Q: A tyrosine near the N-terminus marks the site on this target, a DUF3077 domain-containing protein from Pseudomonas. The binder is an antibody Fv.

The target sequence: MSKSRRDRFAYLLPSDTPPKTAKLLAKVYMDIQLIGLQPTISMAGTQHSMTLGYVTAMHDAGLIDAETWRGLLDDIVAASEARKRADCA

The starting VH and VL: VH: QVQLVQSGAEVKKPGASVKVSCKAFGYNFLKYPIHWVRQAPGQGLEWVGWIKMNNGKTNYAQKFQGRVTMTRDTSISTAYMELSRLRSDDTAVYYCARHRRPGSPGVAFAYWGQGTMVTVSS VL: DIQMTQSPSSVSASVGDRVTIACRASQSIEFELNWYQQRPGKAPQLLIYAANILHSGVPSRFSGSGSGTDFTLTINSLQPEDFATYYCQQDYSDSLTFGGGTKLEIK

How do they meet?

A: Target Tyr11 lies against VH Pro33, Lys52 and Val107. Elsewhere, VH Arg100 and Arg101 pair with target Asp75, and VL Glu32 with target Arg5 and Arg8. Every structure and change in binding here is predicted, not measured. Numbering is sequential along each chain, and residues without a VH or VL label belong to the target. Each mutant is built on and compared with the template, the best design so far.

Q: VL E30Y: keep or toss, binding-wise?

A: Either. Predicted binding is about the same, so the template stays. Glutamate and tyrosine at this CDR-L1 position both only graze Arg5, which suggests that neither the charge nor the ring has much to engage.

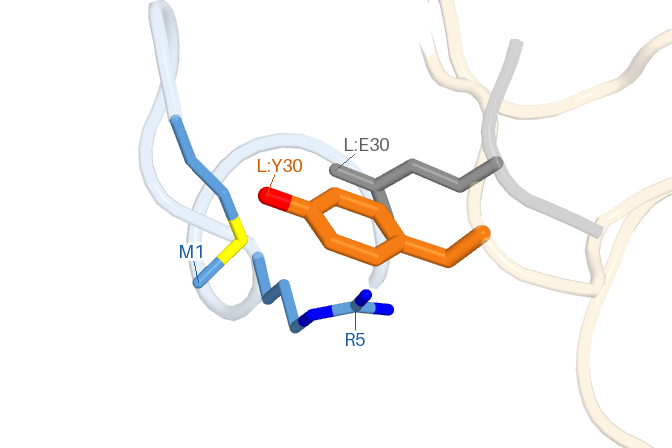
VL E30Y beside target Met1 and Arg5, with the old side chain gray, the new one orange and target residues blue. Dashes in these pictures mark polar contacts in a single prediction; some don't hold up in repeat predictions, and the text doesn't count them.

Q: Would you expect VH R101K to loosen the hold on the target?

A: No, the modelled hold is essentially unchanged. In CDR-H3, arginine hydrogen-bonds to the Gly71 backbone and forms a salt bridge with Asp75. Lysine loses both, but still rests on Gly71 and pairs with Asp74, so one acidic partner may substitute for another.

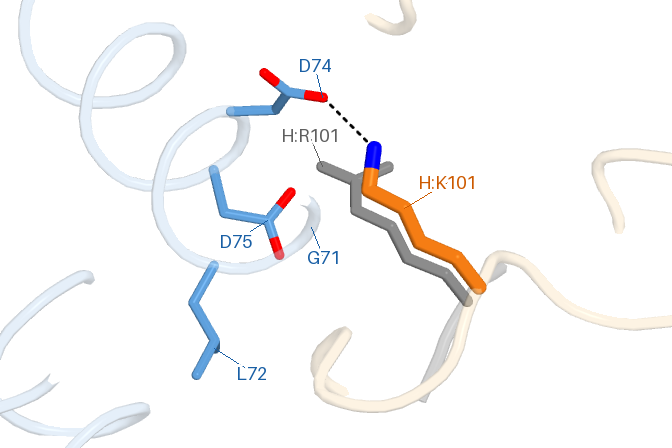
VH R101K with target Gly71, Asp74 and Asp75.

Q: So if I introduce VH P105I, does binding go down?

A: No, it is predicted to go up, and this mutant becomes the template. Proline in this CDR-H3 position sits against Tyr29, while isoleucine reaches both Tyr29 and Ile32. The branched hydrocarbon probably buries more of the nonpolar surface of that helix.

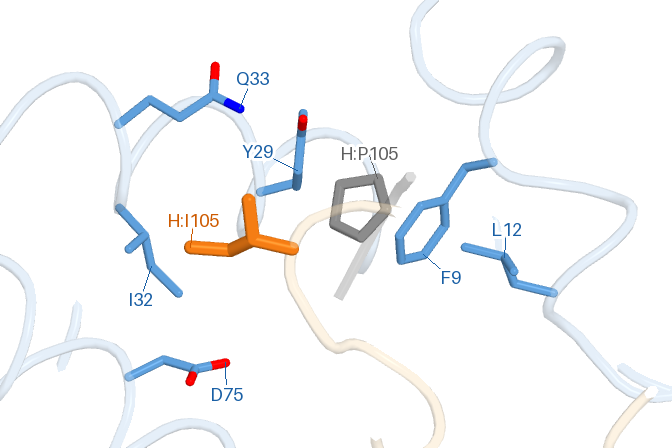
VH P105I with target Tyr29, Ile32 and Gln33.

Q: Does VH N54D strengthen the binder's grip?

A: Yes, computed binding strengthens, and the mutation is carried forward. Asparagine in CDR-H2 hydrogen-bonds to Ser15, in a target loop. Aspartate keeps that bond, adds one to the Ser15 backbone and nestles against the residue, plausibly because a carboxylate accepts hydrogen bonds well. Nearby, VH Asn55 gains a bond to Ser15, and VH Lys52 one to the Tyr11 backbone.

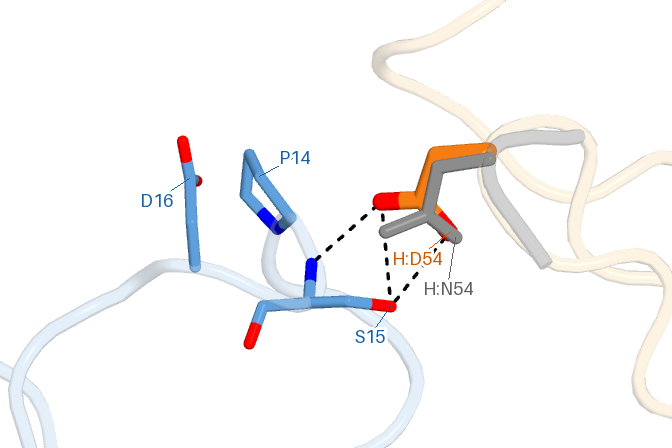
VH N54D with target Pro14, Ser15 and Asp16.

Q: How should VL D94K rank against the template?

A: Level with it in predicted binding. The CDR-L3 aspartate forms a salt bridge with Lys3, whereas lysine merely brushes Asp7, Arg8 and Tyr11. Since even reversing the charge is tolerated, that bridge seems to contribute little.

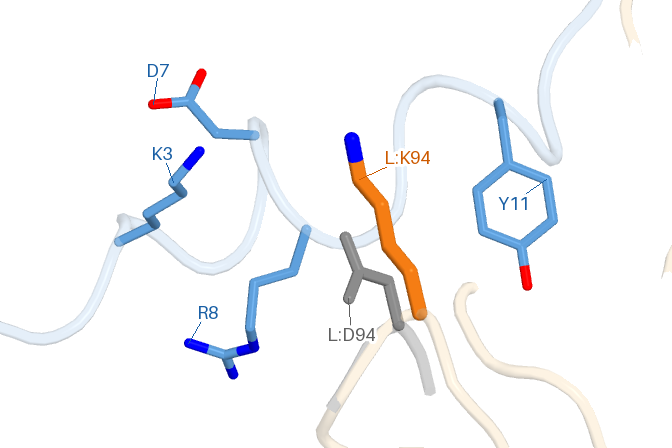
VL D94K with target Lys3, Asp7, Arg8 and Tyr11.

Q: VH D54K: keep or toss?

A: Toss; predicted binding worsens. Lysine still lies against Ser15 but makes neither of aspartate's hydrogen bonds, as expected of a side chain that cannot accept them. Tyr11 also loses its packing with VH Pro33 and His35 and its backbone bond to VH Lys52.

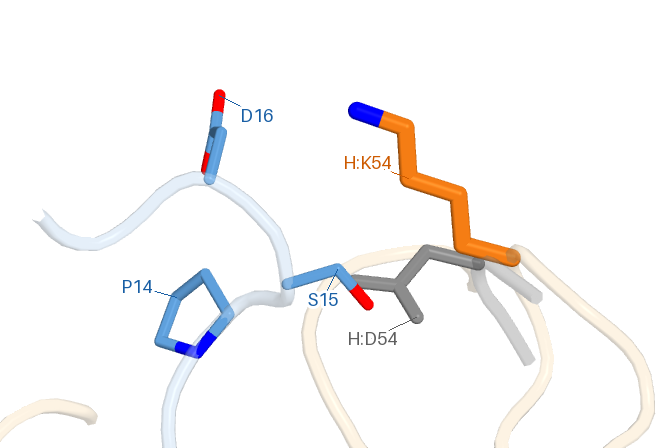
VH D54K with target Pro14, Ser15 and Asp16.

Q: Would you expect VH K52E to loosen the hold?

A: Yes, it loosens in the model. This CDR-H2 lysine lies along Tyr11 and hydrogen-bonds to the backbones of Tyr11 and Leu13. Glutamate hardly reaches Tyr11, and VH Pro33 and His35 lose their packing there too. A likely cause is that backbone carbonyls need a donor, which a carboxylate cannot supply.

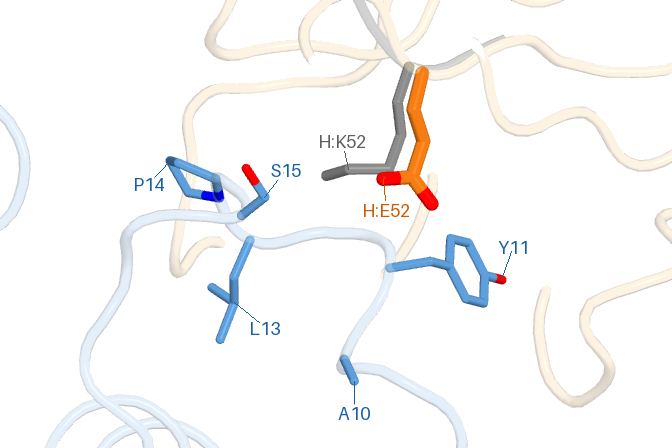
VH K52E with target Tyr11, Leu13 and Ser15.

Q: If I introduce VH N55Q, does binding go down?

A: Yes, predicted binding drops. Asparagine hydrogen-bonds to Ser15, but glutamine only skims it, and the bond from VH Lys52 to the Tyr11 backbone disappears. Both side chains end in an amide, so the extra length probably spoils the geometry in CDR-H2.

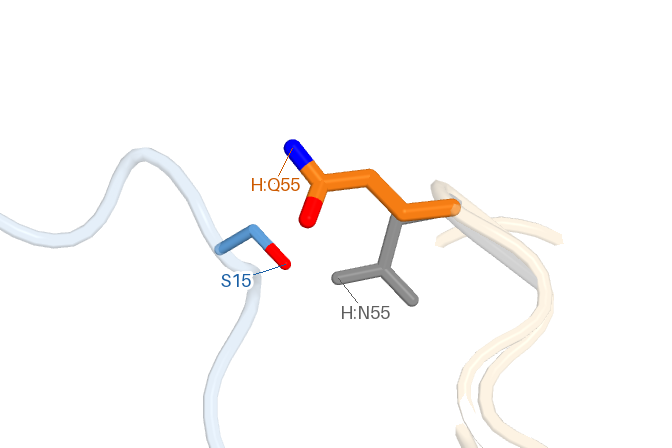
VH N55Q with target Ser15.

Q: Does VH S104T strengthen the hold?

A: No, computed binding stays roughly where it is. Serine and threonine both make only glancing contact with Tyr29 and Asp75. CDR-H3 apparently has room for the added methyl group but gains nothing from it.

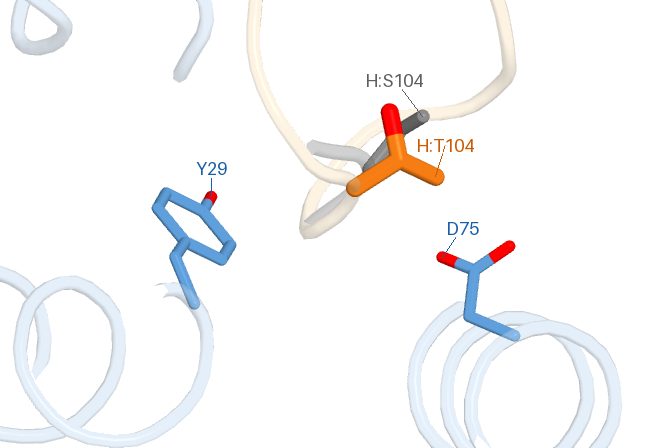
VH S104T with target Tyr29 and Asp75.

Q: Where does VH I105F rank against the template?

A: Level with it, by prediction, so isoleucine stays. In the current template, isoleucine contacts Ile32 and Gln33, and phenylalanine contacts these plus Tyr29. Either large hydrophobic side chain seems to cover this patch adequately.

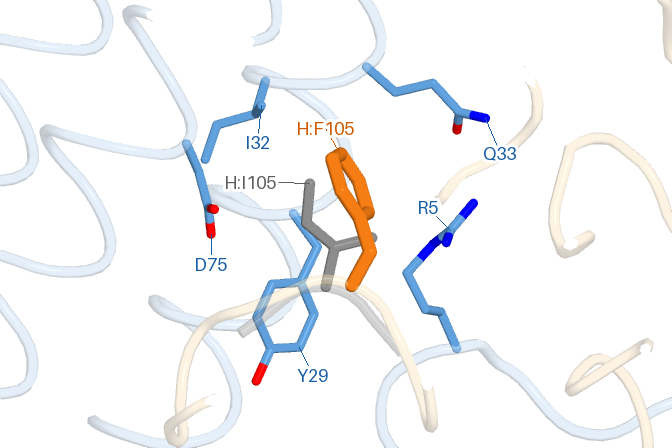
VH I105F with target Tyr29, Ile32 and Gln33.

Q: Keep or toss VH S104R?

A: Toss; modelled binding worsens. Arginine presses against Tyr29 and Asp75, which serine scarcely meets, but neighbouring VH Ile105 loses Ile32 and Gln33. The long side chain may win its own contacts by displacing more useful ones.

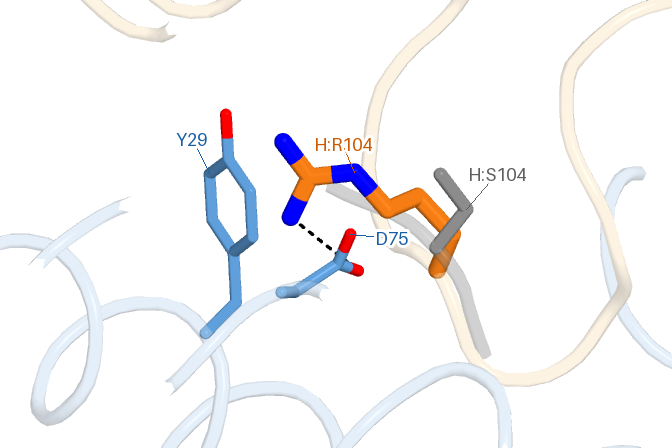
VH S104R with target Tyr29 and Asp75.

Q: Would VL L96I loosen the grip?

A: No, the predicted grip is much the same. Leucine in CDR-L3 has no consistent contact with the target, and isoleucine only just reaches Tyr11. The position seems too peripheral for this change in branching to matter.

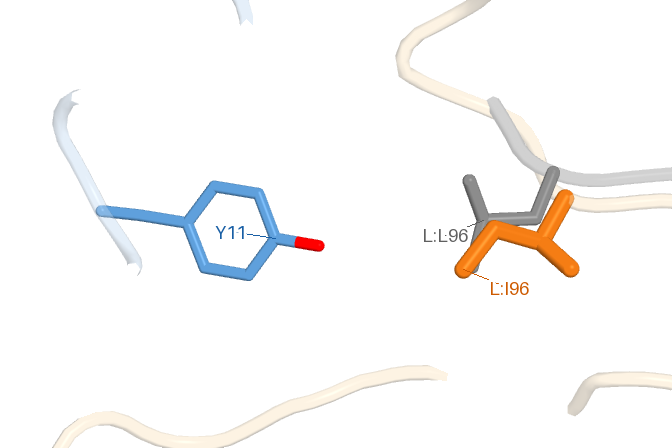
VL L96I with target Tyr11.

Q: And with VL A50G, does binding go down?

A: No, it holds steady in the prediction. Alanine and glycine in CDR-L2 both sit at the fringe of Gln33, so the methyl group appears dispensable. VH Ile105 loses its contact with Gln33 at no evident cost.

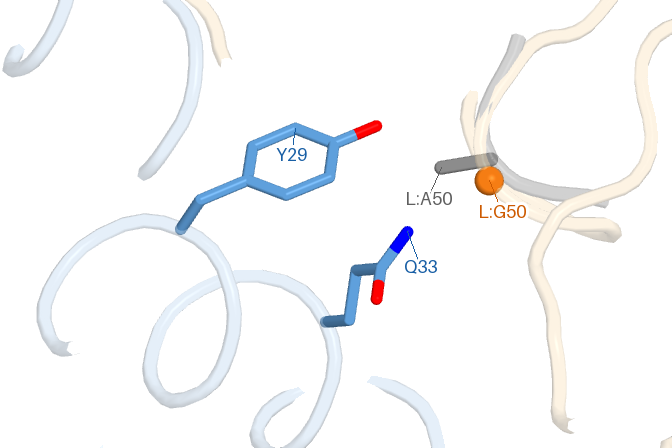
VL A50G with target Tyr29 and Gln33.

Q: Does VL I53M strengthen the hold?

A: Yes, predicted binding strengthens, and this is the new template. Isoleucine in CDR-L2 rests on Ala78 and Ala79; methionine keeps both and extends to Ile32. Its longer, flexible side chain probably suits a nonpolar patch spread between two helical stretches.

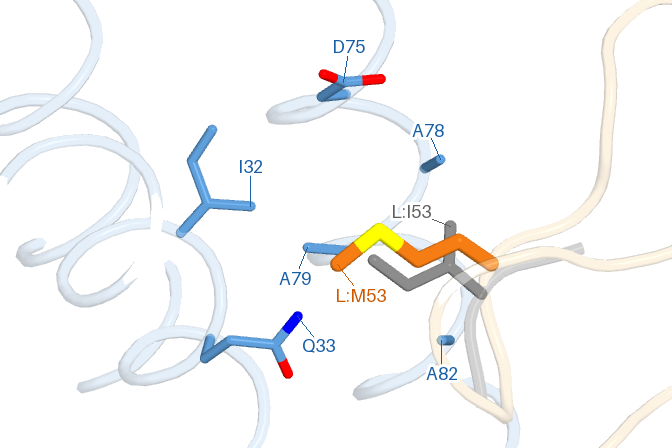
VL I53M with target Ile32, Ala78 and Ala79.

Q: How should VH G103F rank against that template?

A: Below it in computed binding. Glycine lightly brushes Leu13, Leu25 and Leu72, while phenylalanine settles against Leu13, Leu25 and Thr68. However, VH Lys52 loses its contact with Ser15, and VL Glu32 its salt bridge with Arg8. The ring may shift the binder, or CDR-H3 may need glycine's flexibility; the contacts do not settle which.

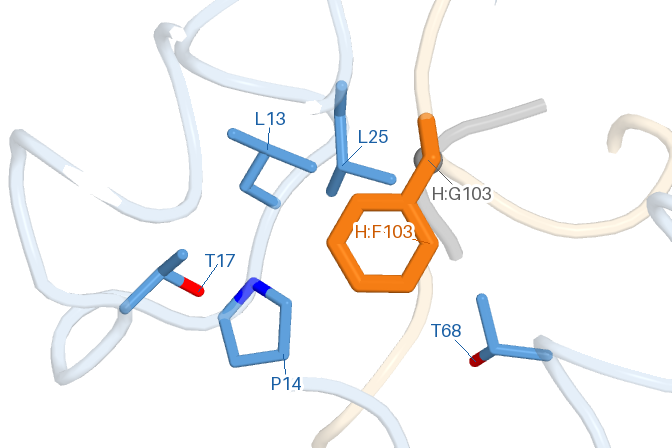
VH G103F with target Leu13, Leu25 and Thr68.

Q: VL D94S: keep or toss?

A: Either, as predicted binding is essentially unaffected; the template keeps aspartate. Serine gives up the salt bridge with Lys3 and finds no lasting partner. As with lysine here, the bridge looks optional, perhaps because water competes for both charges.

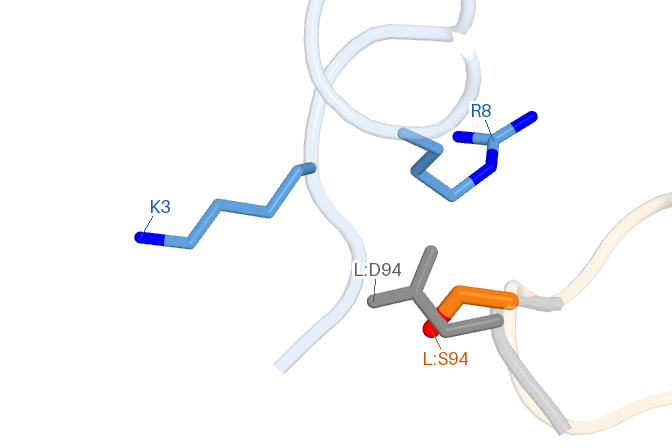
VL D94S with target Lys3 and Arg8.

Q: Would you expect VH D54S to loosen the hold?

A: Yes, the modelled hold loosens greatly. Serine retains a hydrogen bond to Ser15 but loses aspartate's backbone bond and packing there. VH Asn55 also loses its bond to Ser15, and VH Lys52 both its bond and its packing with Tyr11. This suggests that aspartate organizes its CDR-H2 neighbours as well as making its own contacts.

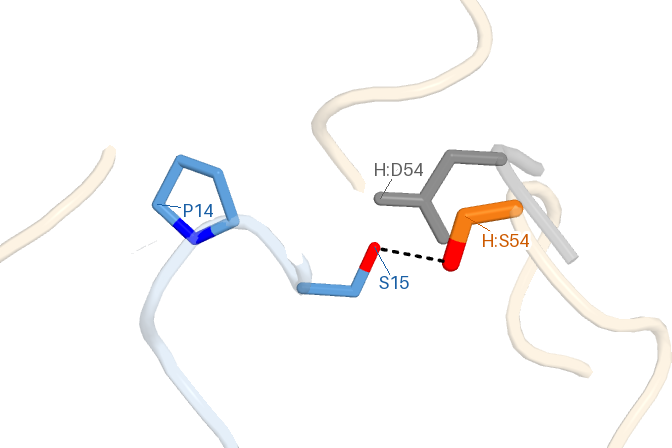
VH D54S with target Pro14 and Ser15.

Q: If I introduce VH R100L, does binding go down?

A: No, it is predicted to hold steady, and the template stays. The CDR-H3 arginine forms a salt bridge with Asp75, which leucine hardly touches. The contacts do not explain why this loss is tolerated.

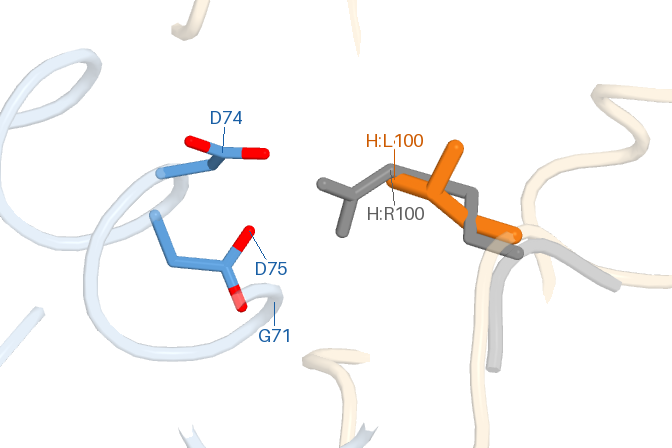
VH R100L with target Gly71, Asp74 and Asp75.

Q: Which design comes out best overall?

A: The one carrying VH N54D/P105I and VL I53M. It is predicted to bind far better than the starting design, and its interface is modelled with confidence.

Its sequence: VH: QVQLVQSGAEVKKPGASVKVSCKAFGYNFLKYPIHWVRQAPGQGLEWVGWIKMDNGKTNYAQKFQGRVTMTRDTSISTAYMELSRLRSDDTAVYYCARHRRPGSIGVAFAYWGQGTMVTVSS VL: DIQMTQSPSSVSASVGDRVTIACRASQSIEFELNWYQQRPGKAPQLLIYAANMLHSGVPSRFSGSGSGTDFTLTINSLQPEDFATYYCQQDYSDSLTFGGGTKLEIK

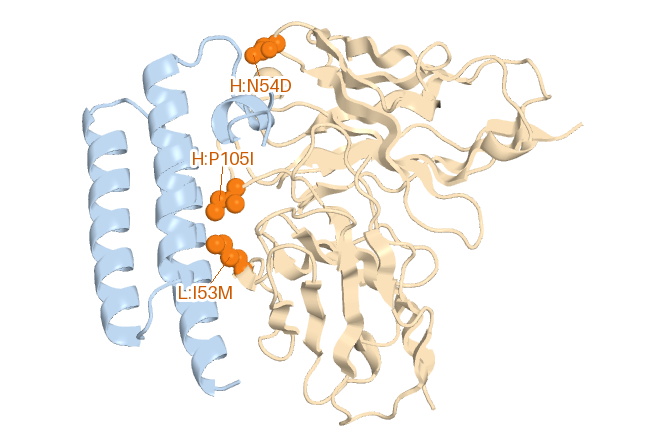
The whole final complex, with the target pale blue, the binder pale orange and the side chains changed by VH N54D/P105I and VL I53M as orange spheres.

Q: So what does this target want from a binder?

A: The predictions favor precise hydrogen bonding to the stretch from Tyr11 to Ser15. That means a donor in VH Lys52, a short carboxylate in VH Asp54 and a short amide in VH Asn55, with VH Pro33, His35 and Trp50 gathered around Tyr11. They also favor hydrophobic reach toward Ile32: isoleucine or phenylalanine at VH 105, beside Tyr29, and methionine at VL 53, over Ala78 and Ala79.

The salt bridges from VL Asp94 and VH Arg100 each appear dispensable, and VH 101 accepts lysine. The predictions argue against reversing the charge at VH 52 or 54, lengthening VH 55 and, above all, shrinking VH 54 to serine. They also favor keeping VH 103 and 104 small, since the bulky side chains tried there add local contacts while others are lost.